Side-chain changes in a minibinder against a DUF2293 domain-containing protein

The starting design is a helical minibinder of 80 residues that lays its second and third helices against a DUF2293 domain-containing protein from Hyphomicrobiales. All structures and binding outcomes described here are predicted, and none has been measured.

Target sequence: MNAPTGRRRAIAKALTALLPVAPYSDMERIREDAASRHLKTLPPTIAVWLATVAHVRHVHTDYEKLLAEGYDRDAARFFVVNDINAWLTKWRATRLLDPDDDDA

Starting design: GFTEEQKQQVLDLLQEMADILAKYKMLHRFLVSIHRRVASQPDLSRVQEIGQKAVGALEEYGNPEPEFQEKLAELKRVVA

Predicted complex (target, then binder):
């Protein structure tokens, strides 16, 4: 796929549907991350979701601090799942992390 | 201070709690991860601290299974 304009439009549309009231600066970073090369083979809705969760986790939670304290990713991800969902709820997200979901 | 017997109680409780839950869930992987972290930690004050933090996170999760909640309450007492 060498036509990023069509894909970028699909990503922007999916992101607005997912996060109708998130701040512009968060939306811009998530949009850039979702368009990144390592996600380019995924459907846009999946890429947007994964980028959203990763952005909130790294920017708005203590996830990196927990890793620095010696917790592994499985523990750190669980420690912050409620914080991620609180942020997503504040942004009126149409999807939340499910702690019983292995993709989280 | 925190004792080797208390550390072994933490390990046993974490394993029992993990056994109650399905292998593919985030909570199960969390419990396995914490068990590994505690088992590899020789500093008993750090074991107690890890346990206290884990209890806090598990209480926020709110798993409805009564047997799990009983083990969580016991774990909380051990690491208090």
């Amino acid at each position: 796929m060498n036509a990023p304009t069509g894909r970028r439009r699909a990503i922007a549309k999916a992101l607005t549907a997912l996060l109708p009231v998130a701040p512009y600066s968060d939306m811009e970073r998530i949009r850039e991350d979702a368009a990144s090369r390592h996600l380019k083979t995924l459907p846009p809705t999946i890429a947007v979701w994964l980028a959203t969760v990763a952005h909130v986790r790294h920017v708005h939670t203590d996830y990196e601090k927990l890793l620095a304290e010696g917790y592994d990713r499985d523990a750190a991800r669980f420690f912050v799942v409620n914080d991620i969902n609180a942020w997503l709820t504040k942004w009126r997200a149409t999807r939340l992390l499910d702690p019983d979901d292995d993709d989280a | 201070g925190f004792t080797e017997e208390q550390k072994q109680q933490v390990l046993d409780l974490l394993q029992e709690m993990a056994d109650i839950l399905a292998k593919y869930k985030m909570l199960h992987r969390f419990l396995v991860s914490i068990h590994r972290r505690v088992a590899s930690q020789p500093d008993l004050s750090r074991v107690q601290e890890i346990g206290q933090k884990a209890v806090g996170a598990l209480e926020e999760y709110g798993n409805p299974e009564p047997e799990f909640q009983e083990k969580l309450a016991e774990l909380k007492r051990v690491v208090a």

The site has a hydrophobic center and acidic borders. Binder Met26, Leu27, Phe30 and Ile34 in helix 2, with Ile50, Lys53, Ala57, Leu58 and Tyr61 in helix 3, cover a patch built around target Tyr71, Ala75, Phe78 and Phe79. At its edge, binder Arg29 forms salt bridges with target Asp74 and Asp102, while binder Ser33 and Arg36 engage target Asp72. Further hydrogen bonds join binder Arg37 to the target backbone at Glu69 and Gly70, the binder backbone at Glu60 to target Asn82, and binder Tyr61 to target Asp100. Each candidate is made from and compared with the working design, the best one up to that point.

1. Changing Ile34 to Glu in helix 2 is predicted to be neutral. Isoleucine rests against target Tyr71 and Phe79, whereas glutamate keeps only Tyr71. Binder Ser33 also loses target Ala75, and binder Ile50 loses Tyr71. A new salt bridge from binder Arg29 to target Asp103 may offset these losses. The working design keeps Ile34.

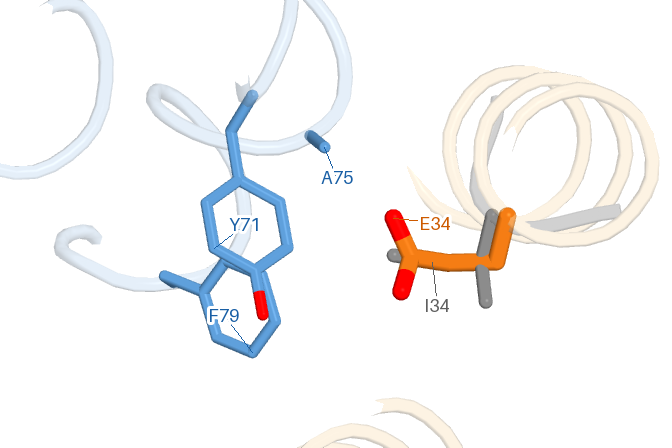
Binder Ile34 to Glu, with the old side chain in gray, the new one in orange, and target Tyr71, Ala75 and Phe79 in blue. Here and below, any dashes link polar atoms that lie close in one sampled model; the description keeps to bonds found in a majority of the models.

2. With Ser33 changed to Asp in helix 2, predicted binding is much weaker. Serine hydrogen-bonds to target Asp72 and sits against Ala75. The candidate cannot be placed reliably on the target, so its contacts are unknown. A likely cause is that a carboxylate repels Asp72 where a hydroxyl could donate a hydrogen bond. Ser33 stays.

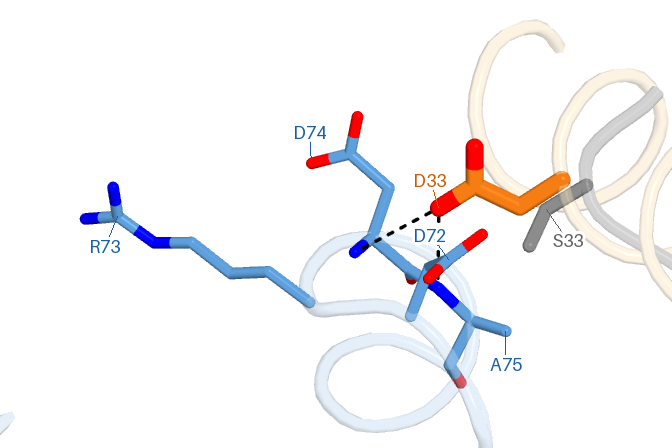
Binder Ser33 to Asp, shown with target Asp72, Arg73, Asp74 and Ala75.

3. Changing Tyr24 to His, in the loop before helix 2, is predicted to boost binding. Tyrosine only grazes target Asp100, and histidine makes similarly faint contact with Asp102. A smaller polar ring may suit this acidic stretch, but such marginal contacts do not explain the gain. His24 enters the working design.

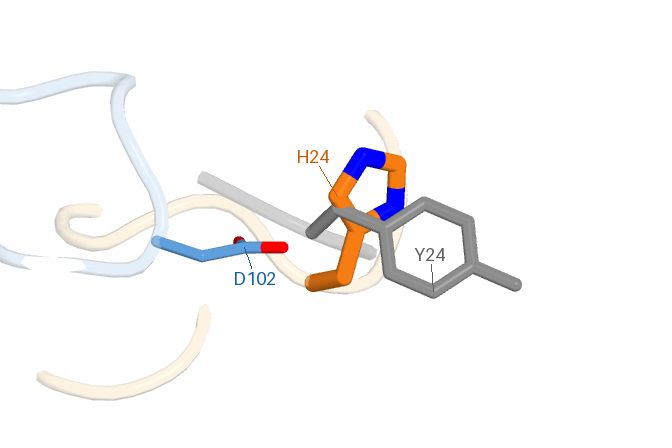
Binder Tyr24 to His, shown with target Asp102.

4. The candidate changing Lys25 to Arg, in the same loop, is predicted to bind worse. Lysine lies against target Asp100, while arginine shifts to Asp102 and forms a salt bridge there. Exposed ion pairs often add little because water competes for both partners, so the new bridge may not repay the lost contact. Lys25 is retained.

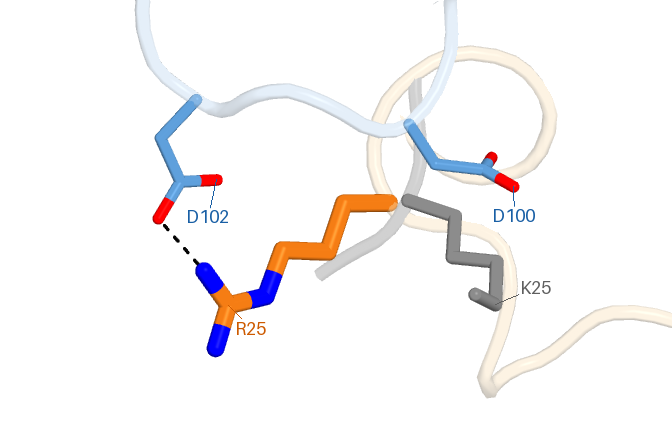
Binder Lys25 to Arg, shown with target Asp100 and Asp102.

5. In helix 3, Ala57 to Leu is predicted to diminish binding. Both side chains meet target Phe78 and Phe79, but with leucine present, neighboring binder Leu58 loses its contact with Phe78. The added bulk reaches no new partner and may hold the helix away from the aromatic rings. The change is dropped.

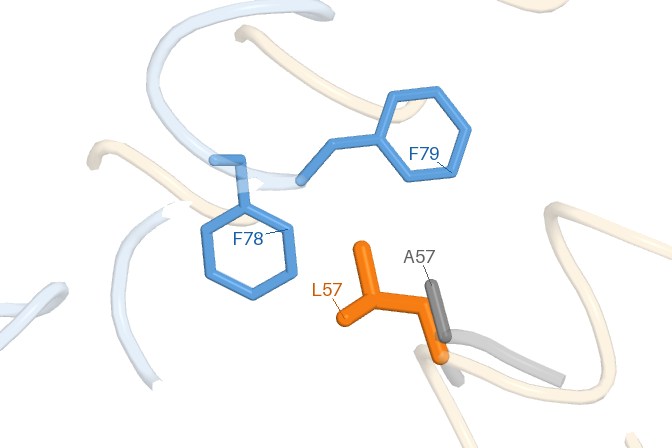
Binder Ala57 to Leu, shown with target Phe78 and Phe79.

6. At the same position, Ala57 to Phe is predicted to be strongly deleterious. The ring still contacts target Phe78 and Phe79, and binder Arg37 gains contact with target Tyr71. However, binder Met26, Leu58 and Glu60 lose contact with target Val81, Phe78 and Asn82, respectively. Together with the leucine result, this suggests a tight space in which larger side chains disturb more of the interface. Ala57 stays.

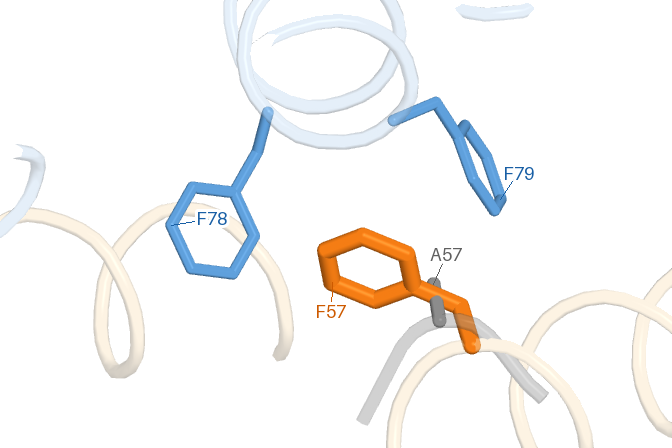
Binder Ala57 to Phe, shown with target Phe78 and Phe79.

7. Changing Lys53 to Glu in helix 3 makes predicted binding weaker. Lysine lies along target Tyr71 and Phe79. Glutamate keeps Phe79 and hydrogen-bonds to Tyr71, but brings a negative charge near target Glu69. Elsewhere, binder Lys25 and Arg29 gain polar links to target Asp103 and binder Arg37 meets Tyr71, while binder Met26 loses target Phe78. Repulsion and lost packing plausibly outweigh the gains, and Lys53 is kept.

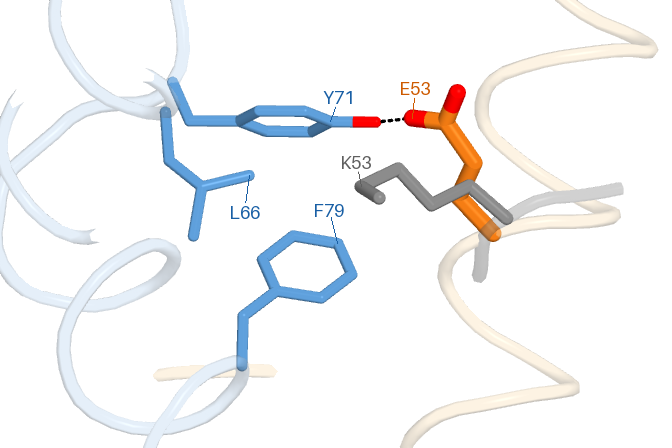
Binder Lys53 to Glu, shown with target Leu66, Tyr71 and Phe79.

8. In helix 2, Ile34 to Met is predicted to be deleterious. Methionine touches target Tyr71 and Phe79 just as isoleucine does, so the contacts offer no explanation. Since glutamate is tolerated here, hydrophobicity alone does not appear to govern this position. The working design is unchanged.

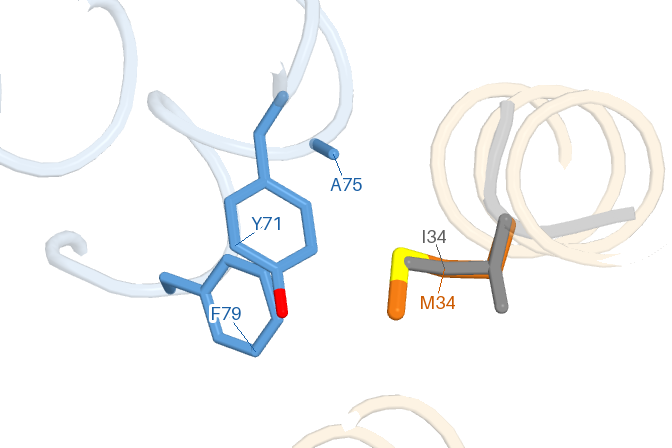
Binder Ile34 to Met, shown with target Tyr71, Ala75 and Phe79.

9. With Ala54 changed to Leu in helix 3, the candidate is predicted to bind worse. Either residue only brushes target Phe79. Nearby, binder Ile34 gains contact with target Ala75, while binder Ala57 loses target Phe78. The larger side chain may shift how the helices sit without adding useful contact of its own. Ala54 remains.

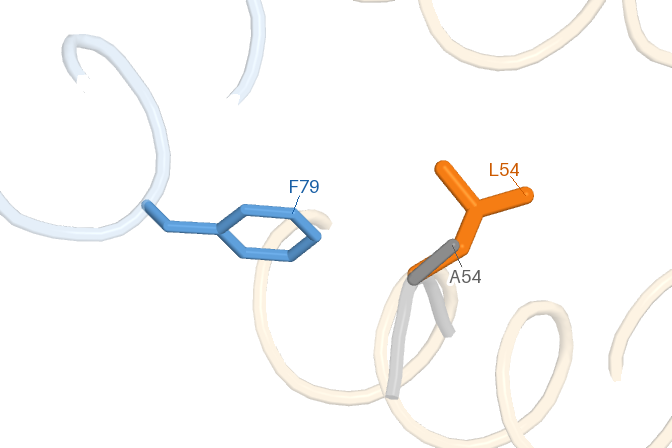
Binder Ala54 to Leu, shown with target Phe79.

10. Changing Arg37 to Glu in helix 2 is predicted to diminish binding. Arginine hydrogen-bonds to the backbone of target Glu69 and Gly70, whereas glutamate scarcely reaches Gly70. A negative side chain is probably a poor match for a turn flanked by target Glu69 and Asp72, and it leaves this edge with little contact. Arg37 is kept.

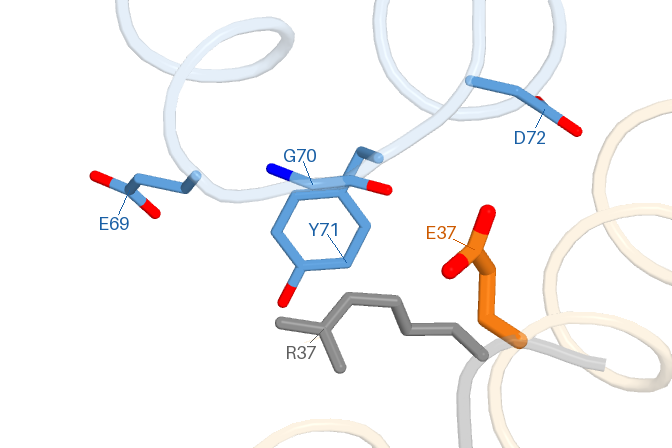
Binder Arg37 to Glu, shown with target Glu69, Gly70, Tyr71 and Asp72.

11. With Lys23 changed to Gly, in the loop before helix 2, predicted binding is stronger. Neither residue makes consistent contact with the target, so direct interactions do not account for the result. Glycine can adopt backbone angles that are costly for other residues, and it may ease the turn between the helices. Gly23 joins His24 in the working design.

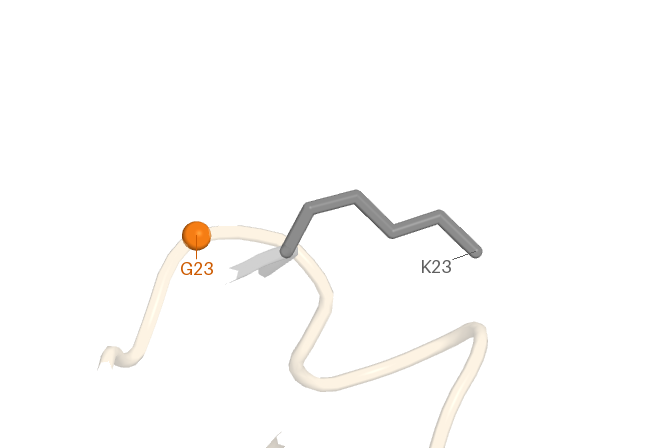
Binder Lys23 to Gly, with no target residue near enough to be drawn.

12. In helix 3, Ser45 to Glu is predicted to be deleterious. The position has no lasting contact with the target before or after the change, which leaves the cause unclear. Added negative charge could be unfavorable toward an acidic site even at a distance. The change is not carried forward.

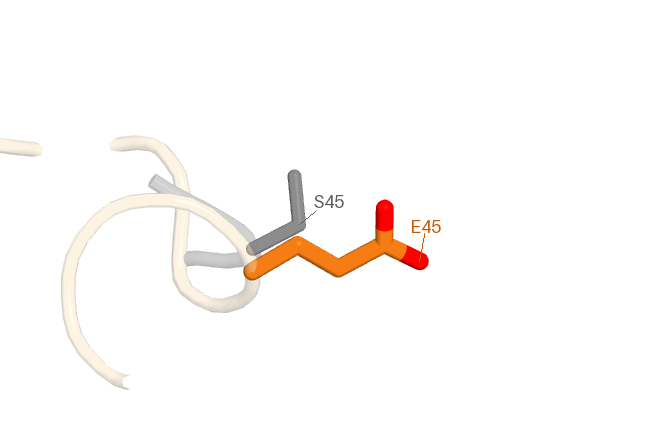
Binder Ser45 to Glu, with no target residue close enough to appear.

13. Changing Arg37 to His in helix 2 leaves predicted binding about the same. In the current working design, arginine rests against target Gly70 and Tyr71 and hydrogen-bonds to the backbone of Glu69 and Gly70. Histidine preserves the packing without those bonds, while binder Arg46 picks up a hydrogen bond to the Glu69 backbone. This compensation, with no added negative charge, may explain why histidine is tolerated where glutamate is not. Arg37 stays.

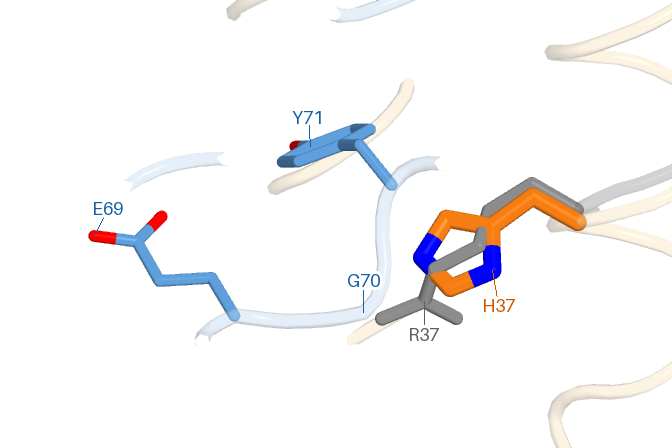
Binder Arg37 to His, shown with target Glu69, Gly70 and Tyr71.

14. The candidate changing Phe30 to Trp in helix 2 is predicted to bind far worse. Phenylalanine sits at the center of the interface against target Ala75, Phe78 and Phe79. Tryptophan keeps these partners and adds a hydrogen bond to the Ala75 backbone, so the contacts alone do not explain the drop. The larger ring may strain a closely fitted space. Phe30 is retained.

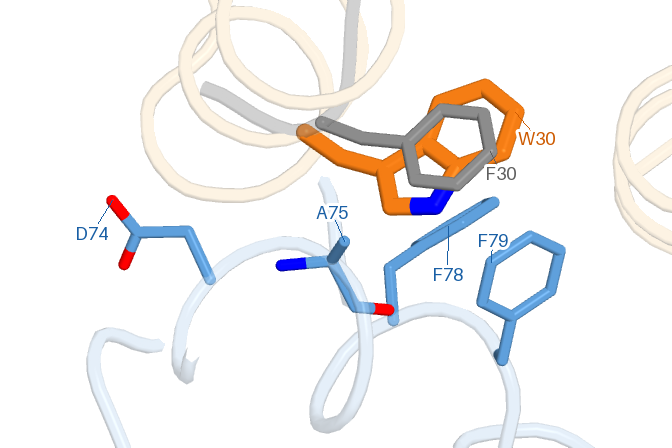
Binder Phe30 to Trp, shown with target Asp74, Ala75, Phe78 and Phe79.

15. Changing Lys53 to Trp in helix 3 is predicted to diminish binding sharply. Lysine spans target Tyr71 and Phe79, but tryptophan contacts only Phe79. Binder Met26 loses target Phe78 and meets Asp102 and Asp103, and binder Lys25 also reaches Asp103. As with glutamate here, contacts gained on the acidic tail seem not to make up for disturbed aromatic packing. A slender, positive side chain appears to fit best, and Lys53 stays.

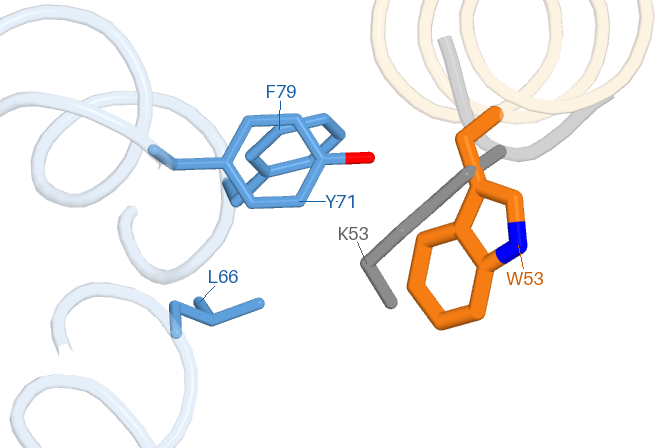
Binder Lys53 to Trp, shown with target Leu66, Tyr71 and Phe79.

16. In helix 1, Gln6 to Met is predicted to be neutral. Neither side chain engages the target in a sustained way, consistent with a position away from the interface. The working design keeps Gln6.

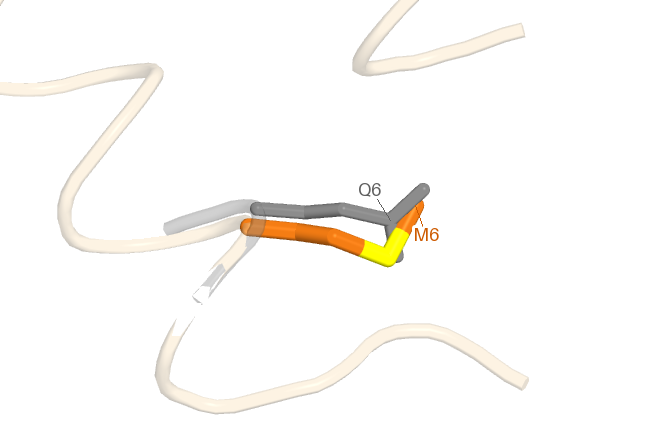
Binder Gln6 to Met, with no target residue near enough to be shown.

17. Changing Leu27 to Ala, near the start of helix 2, is predicted to be beneficial. Alanine keeps leucine's contact with target Phe78, and its backbone now hydrogen-bonds to the backbone of target Pro99. Binder Met26 gains contacts with target Leu97 and Asp102, and binder Tyr61 settles against target Asp100. The smaller side chain probably lets the target's tail draw closer to the helix. Ala27 is carried forward.

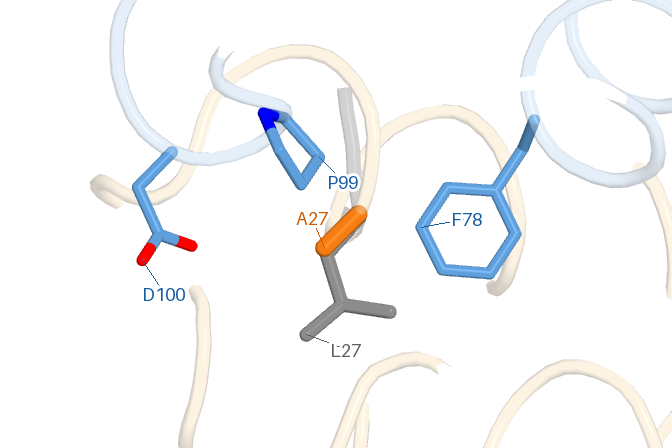
Binder Leu27 to Ala, shown with target Phe78, Pro99 and Asp100.

The best design overall combines Lys23 to Gly, Tyr24 to His and Leu27 to Ala. It is predicted to bind far better than the starting design, and its interface is modelled with confidence.

Final design: GFTEEQKQQVLDLLQEMADILAGHKMAHRFLVSIHRRVASQPDLSRVQEIGQKAVGALEEYGNPEPEFQEKLAELKRVVA

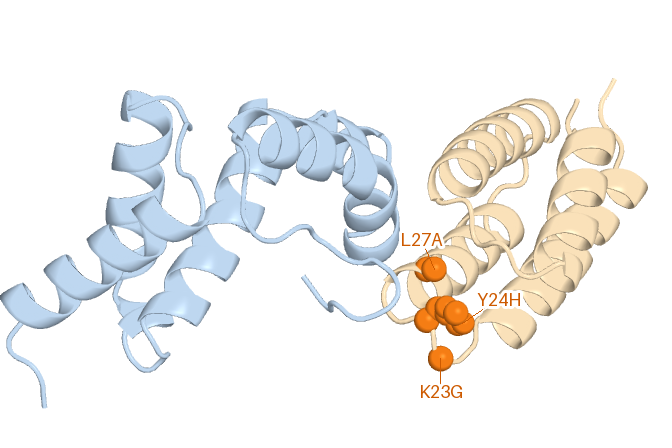
The whole final complex, with the target in pale blue, the binder in pale orange and the side chains that differ from the start as orange spheres.

Against this target, the predictions favor a closely fitted hydrophobic face over target Tyr71, Ala75, Phe78 and Phe79. On the binder, that means phenylalanine at position 30, isoleucine at 34, a long, slim lysine at 53 and small alanines at 54 and 57. Binder Met26, Leu58 and Tyr61 complete this face, although no candidate tests them directly.

Around that center, the predictions favor hydrogen-bond donors and positive charge facing the target's acids. Binder Ser33 and Arg36 pair with target Asp72, binder Arg29 with target Asp74 and Asp103, and binder Arg37, for which histidine is tolerated, with the target backbone at Glu69 and Gly70. Beside the target's tail, they favor a small residue at binder position 27, where the backbones of binder Met26 and Ala27 both bond to target Pro99. The preceding binder loop does best with Gly23, His24 and Lys25, with His24 hydrogen-bonding to target Asp100 in the final model.

The predictions disfavor acidic side chains at binder positions 37, 45, 53 and especially 33, as well as added bulk at 30, 53, 54 and 57. Oversized aromatic rings at 30, 53 and 57 are particularly costly to predicted binding, even when they bring new contacts.